Scientist: Which surface does this 70-residue minibinder cover? Its target is large ribosomal subunit protein uL22 from Candidatus Portiera aleyrodidarum.

The target sequence is MEEVSAKFCGVRLSAQKARLVANQIRGKSVYRALEILNFSSKKASDIIKKTLKSVMYNAKKNNGMKIEKLIISGIWINEGKSLKRNLPRAKGRNDSIIKRTCHINIRVKEKNR

The starting binder is SSELYDKIFKILVELSKILSKDQLYEIVGEIIFIYILAKMFDEDFKPSKEEDQEFSLFIRRSLEYIDSLQ

Predicted starting complex, target first:
Amino acid sequence: MEEVSAKFCGVRLSAQKARLVANQIRGKSVYRALEILNFSSKKASDIIKKTLKSVMYNAKKNNGMKIEKLIISGIWINEGKSLKRNLPRAKGRNDSIIKRTCHINIRVKEKNR
Amino acid sequence: SSELYDKIFKILVELSKILSKDQLYEIVGEIIFIYILAKMFDEDFKPSKEEDQEFSLFIRRSLEYIDSLQ
């Protein structure tokens, strides 16, 4: 059974927020997932949509898969490196902000007929 | 806009009189692929969120229509 994957690394998005959206689309057809993502106002949805489009393109272009048959066989989020930033304001230089990142993984396959 | 998608939907309905469900699904799949290509590679094609939603509704409408065919 042929599967195609794509990964988007180092995305400025917390893994928790990404997983909420990932859970909504896991196991769904790619067109149903695109609909969910297109109607969502979340930042995570826009980012996951980009990854999904990449895997759909690769599946069609490189593997000859039919988009109408594609389902999301897997989507998982890994925590990336946290970036620490000092807040450039206020007296004192002790203010720190943690910028969370994650890696988005999407895998698709054709639905059996 | 919605007027364009209404015209494309009417063409799909006419095609349903001579094409199988499998062929109609394949046409919708190609439409989705062309939309993705335009967004990825055509710098002048940057649909708004509202335009993306119109496209999504058109796709849902089309697939539901095909699902309803005998």
């Amino acid at each position: 059974m042929e599967e195609v994957s794509a990964k988007f690394c180092g995305v400025r998005l917390s893994a928790q927020k990404a997983r909420l959206v990932a859970n909504q689309i896991r196991g769904k057809s790619v067109y149903r997932a695109l609909e969910i993502l297109n109607f969502s106002s979340k930042k995570a949805s826009d980012i996951i949509k980009k990854t999904l489009k990449s895997v759909m393109y690769n599946a069609k272009k490189n593997n000859g898969m039919k988009i109408e048959k594609l389902i999301i066989s897997g989507i998982w989020i890994n925590e990336g490196k946290s970036l620490k930033r000092n807040l450039p304001r206020a007296k004192g230089r002790n203010d720190s902000i943690i910028k969370r990142t994650c890696h988005i993984n999407i895998r698709v396959k054709e639905k059996n007929r | 806009s919605s007027e364009l998608y209404d015209k494309i939907f009417k063409i799909l309905v006419e095609l349903s009189k001579i094409l199988s469900k499998d062929q109609l699904y394949e046409i919708v799949g190609e439409i989705i692929f062309i939309y993705i290509l335009a967004k990825m590679f055509d710098e002048d094609f940057k649909p708004s969120k509202e335009e993306d939603q119109e496209f999504s509704l058109f796709i849902r409408r089309s697939l539901e229509y095909i699902d309803s065919l005998q």

Colleague: A mostly helical face. The binder's second helix lies along target K53, M56, Y57, K60 and I67, while its third covers target Y31, E35, N38 and F39. The structures, and whether each substitution strengthens, weakens or preserves binding, are computed rather than measured.

Scientist: How does S56→N in the binder change affinity for the target?

Colleague: It probably lowers it. S56, on the third helix, rests against target E35 and F39 and hydrogen-bonds to N38. Asparagine may be too large there, though the variant cannot be placed reliably enough to tell.

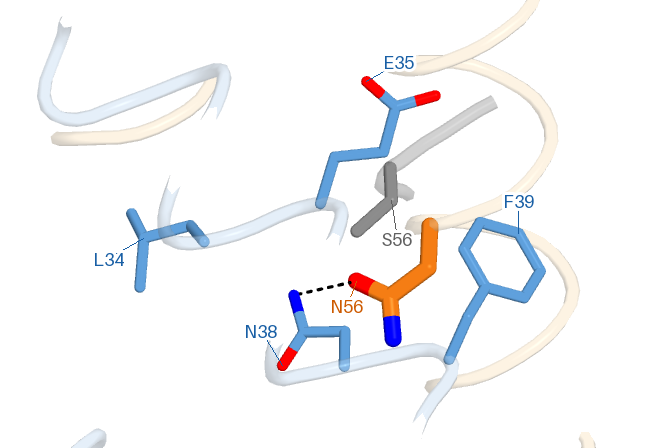
Binder S56→N beside target L34, E35, N38 and F39, with the old side chain gray, the new one orange and target residues blue. Each close-up shows one of several predicted models, with close polar atoms joined by dashes; only those that persist from model to model count as bonds in the text.

Scientist: Briefly: R60→H and binding?

Colleague: Predicted to impair it. R60, on the third helix, forms a salt bridge with target E35, despite the nearby positive charge of target R32. The variant's placement is uncertain, but a shorter, mostly neutral histidine would presumably lose that bridge.

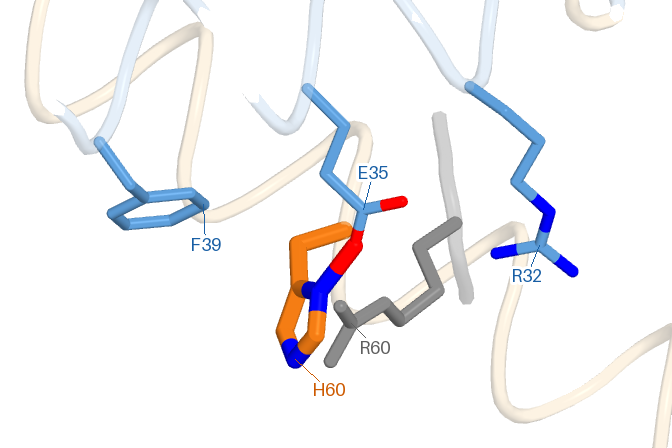
Binder R60→H with target R32, E35 and F39.

Scientist: Does Y25→H leave the target bound more firmly than the running best does?

Colleague: No, less firmly, by prediction. Y25, on the second helix, leans against target E68. A smaller ring might cover less of it, but there is no dependable model of the variant to confirm that.

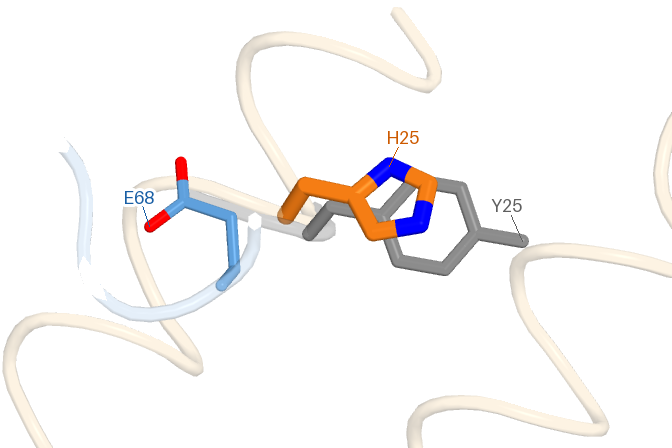
Binder Y25→H with target E68.

Scientist: Is E26→N enhancing, neutral or detrimental for affinity?

Colleague: Detrimental, as computed. E26, also on the second helix, only grazes target K66 and E68, and the variant has no clear binding position. Lost attraction to K66 is possible, but such faint contacts explain little.

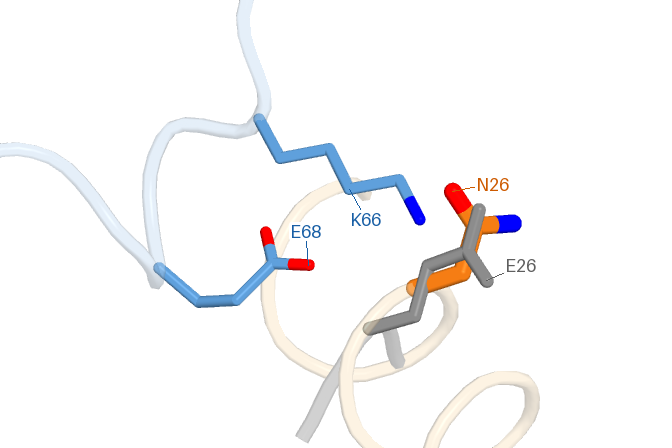
Binder E26→N with target K66 and E68.

Scientist: How does binder K49→A change affinity?

Colleague: It probably lowers it. This third-helix lysine hydrogen-bonds to the backbone of S40 in a target loop. Alanine's methyl group cannot do that, which may be the cost, although the new contacts are uncertain. The start remains the running best.

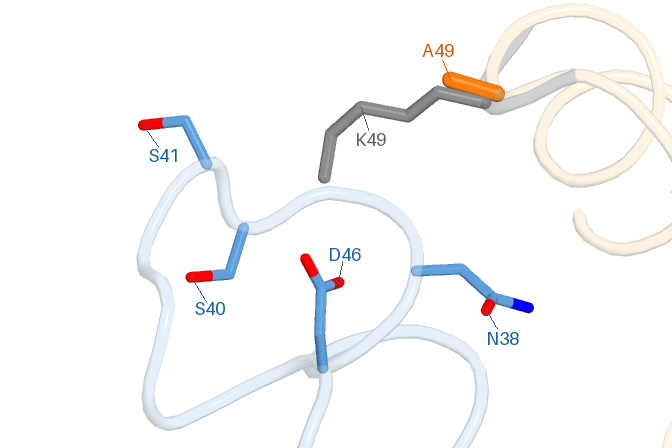
Binder K49→A overlaid on the earlier pose, with target N38, S40, S41 and D46.

Scientist: Briefly: L37→H together with D52→P?

Colleague: They greatly improve predicted binding, and both are carried forward. On the second helix, H37 lies against target Y57, as leucine did. On the third, P52 gives up aspartate's salt bridge to target K49, but touches target N38 and makes a backbone hydrogen bond to it.

Binder I36, M40 and Q53 gain packing against target Y57, K53 and N38 respectively, and binder K39 is no longer near the like charge of target K49. Binder Y25 loses its contact with target E68, and binder K49 its bond to target S40. This step alone cannot divide the credit.

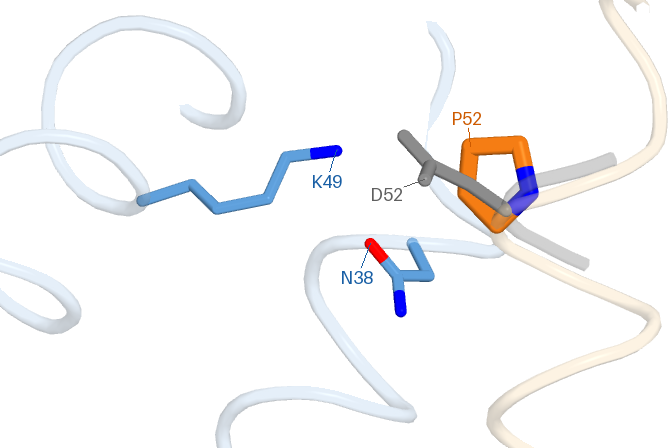
Binder D52→P with target N38 and K49.

Scientist: With I36→V and F55→Y, is the target held more firmly than by the running best?

Colleague: No, far less firmly in the prediction. I36, on the second helix, spans target K53, M56 and Y57, whereas the shorter valine reaches only K53. On the third helix, F55 just brushes target L34, and tyrosine brushes N38 too. Binder Q53 also loses its packing against N38. Thinner hydrophobic contact at position 36 is a plausible cause, but neither substitution is isolated.

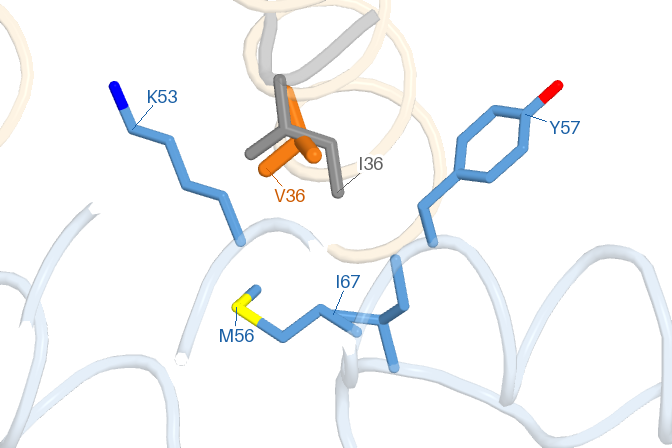
Binder I36→V with target K53, M56, Y57 and I67.

Scientist: How would you classify M40→I with P52→H: enhancing, neutral or detrimental?

Colleague: Strongly detrimental to modelled affinity. Binder M40 stretches from the second helix over target K53 and Y57, while P52 meets target N38. Branched isoleucine may fit less well than flexible methionine, or histidine may crowd N38. Without a trustworthy structure, both remain guesses.

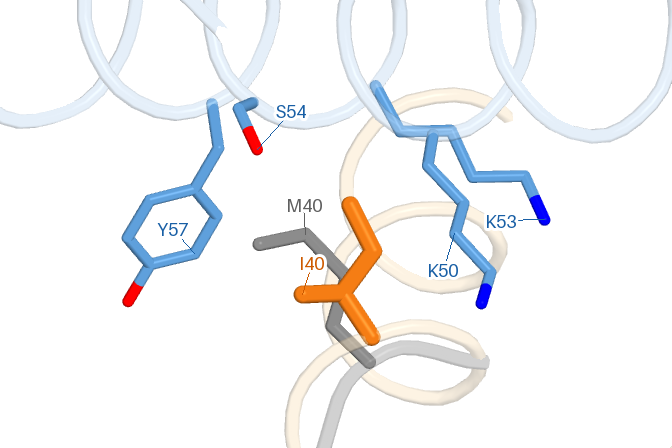
Binder M40→I overlaid on the earlier pose, with target K50, K53, S54 and Y57.

Scientist: What does R60→E do to affinity?

Colleague: It probably lowers it sharply. The variant's placement is unresolved, but glutamate would face target E35 with a like charge where arginine makes a salt bridge. Together with the histidine result, this suggests that pairing with E35 matters more than relieving repulsion from target R32.

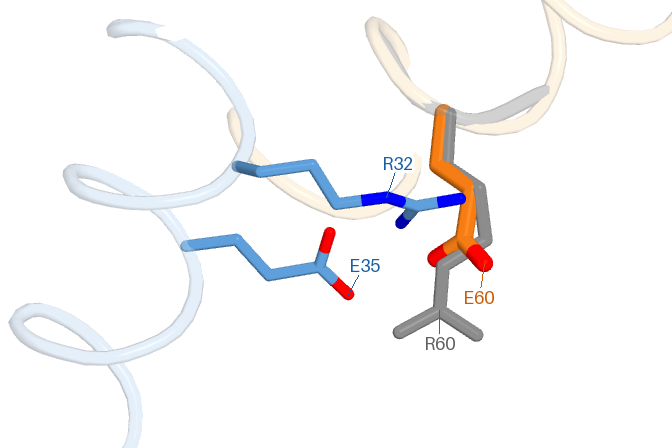
Binder R60→E overlaid on the earlier pose, with target R32 and E35.

Scientist: In short, Q53→S and binding?

Colleague: Expected to impair it severely. Q53, on the third helix, hydrogen-bonds to the backbone of target N38 and nestles against N38 and F39. Serine keeps no consistent contact, apparently lacking the reach. The second helix changes too: I32 and M40 lose contact with target I67 and K53 respectively, and E26 approaches the like charge of target E68.

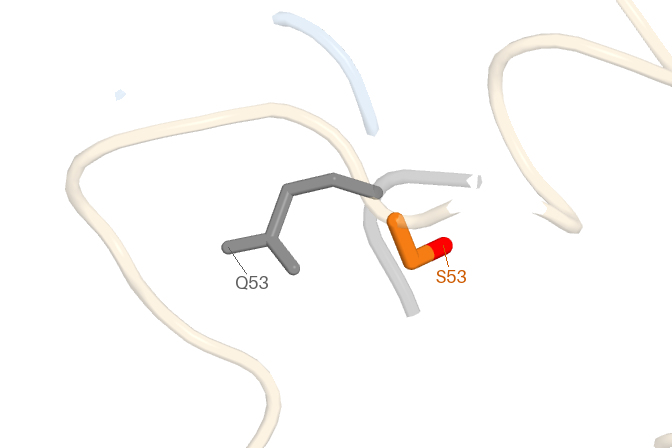
Binder Q53→S, with the old binder overlaid on the new pose and no target residue near enough to draw.

Scientist: Does P52→D give a firmer hold than the running best?

Colleague: Yes, firmer by prediction, so it is kept. Aspartate recovers the salt bridge to target K49 while still touching N38, and binder K49 bonds to the backbones of target N38 and S40. These gains seem to outweigh some lost packing by binder I36 and Q53, and binder K39's renewed closeness to target K49.

The running best now differs from the start only by L37→H, so the histidine accounts for the large predicted gain over the start.

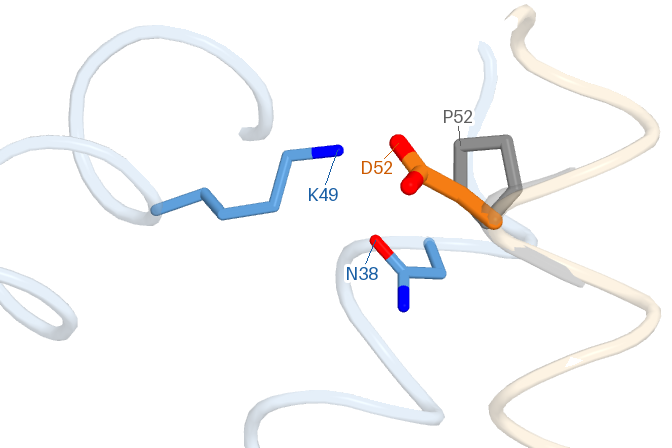
Binder P52→D with target N38 and K49.

Scientist: Classify I32→A with F33→Y: enhancing, neutral or detrimental?

Colleague: Highly detrimental, as computed. On the second helix, I32 touches target I67, and F33 lies across target Y57 and K60. Alanine removes hydrophobic bulk, while tyrosine adds a hydroxyl that can be costly to bury. Either could be responsible, and the modelled complex is too uncertain to help.

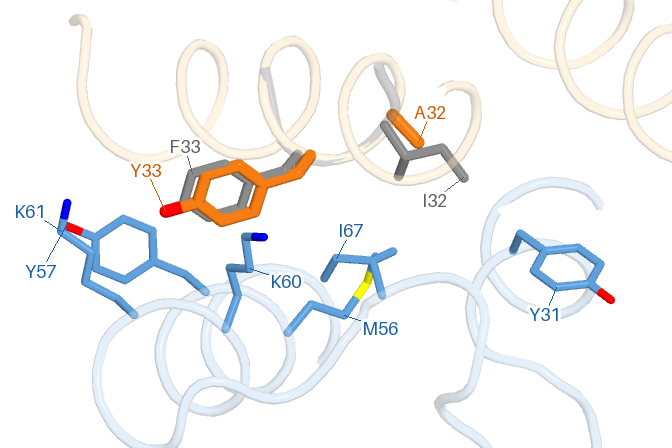
Binder I32→A and F33→Y overlaid on the earlier pose, with target Y31, M56, Y57, K60, K61 and I67.

Scientist: How does H37→M change affinity?

Colleague: It probably lowers it a great deal. Methionine still meets target Y57. Elsewhere, binder K49 loses its bond to the target N38 backbone, pairs with target D46 and nears the like charge of target K49. Since leucine and methionine both fare much worse than histidine, a flat, polar ring may suit Y57 better than an aliphatic chain. The contacts alone do not explain the gap.

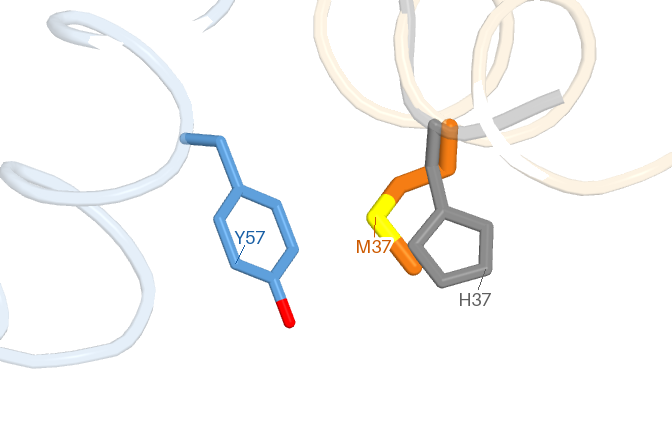
Binder H37→M with target Y57.

Scientist: Briefly: Q53→E and binding?

Colleague: Predicted to impair it greatly. No reliable arrangement emerges, but glutamate lacks the amide hydrogens that glutamine can donate to the backbone of target N38. Taken with serine, this suggests the position needs both length and a hydrogen-bond donor.

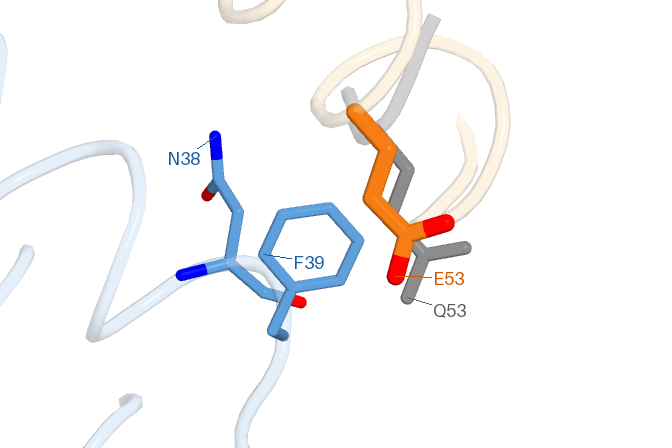
Binder Q53→E with target N38 and F39.

Scientist: Does L63→M leave the target more firmly bound than the running best does?

Colleague: Yes, more firmly in the model, and it is carried forward. Leucine, on the third helix, contacts target Y31; methionine keeps that and also reaches target E68. Binder I59 now meets Y31 too, and binder F33 gains target K61. The longer, more flexible chain may let both helices settle more closely.

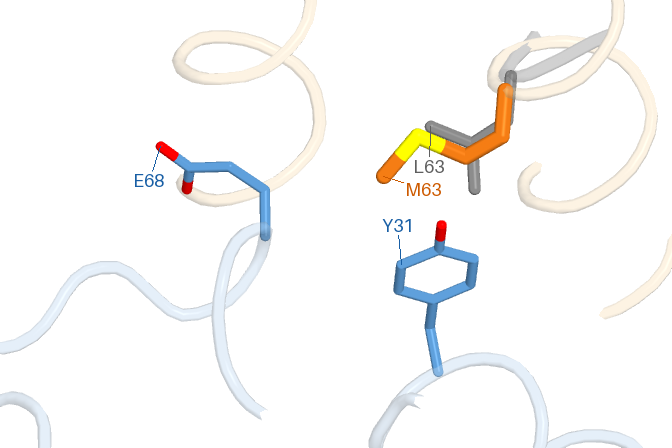
Binder L63→M with target Y31 and E68.

Scientist: Is F33→W enhancing, neutral or detrimental?

Colleague: About neutral for predicted affinity, so phenylalanine stays. Tryptophan still covers target Y57 and K60 but misses K61, and binder M63 loses target E68. There seems to be room for the larger ring, with no clear benefit.

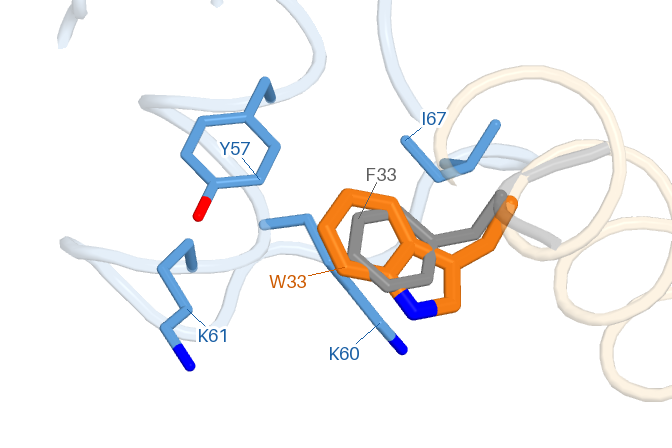
Binder F33→W with target Y57, K60, K61 and I67.

Scientist: Which design is best overall?

Colleague: The one carrying L37→H and L63→M. It is predicted to bind far better than the start, and its interface is modelled with confidence.

Its sequence is SSELYDKIFKILVELSKILSKDQLYEIVGEIIFIYIHAKMFDEDFKPSKEEDQEFSLFIRRSMEYIDSLQ

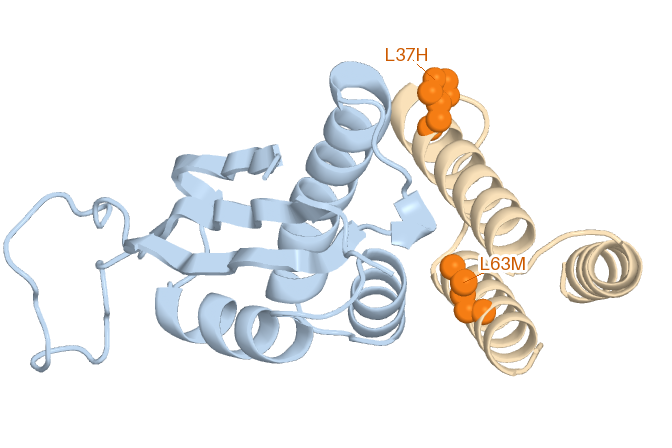
The final complex, with the target pale blue, the binder pale orange and the side chains from L37→H and L63→M as orange spheres.

Scientist: What does this target want from a binder?

Colleague: On the binder's second helix, the predictions favor histidine at 37 against target Y57, with phenylalanine or tryptophan at 33. Sizeable hydrophobic side chains at I32, I36 and M40 also look useful, though that evidence comes from paired substitutions.

On the third helix, they favor matched polar groups: D52 and R60 opposite target K49 and E35, Q53 and a small S56 hydrogen-bonding to target N38, and binder K49 reaching the target S40 backbone. Methionine at 63 spans target Y31 and E68.

They argue against removing those charge pairs, shortening Q53 or making it acidic, and placing leucine or methionine at 37. Even at binder Y25 and E26, where the starting contacts are modest, the predictions prefer the original residues to the replacements tried.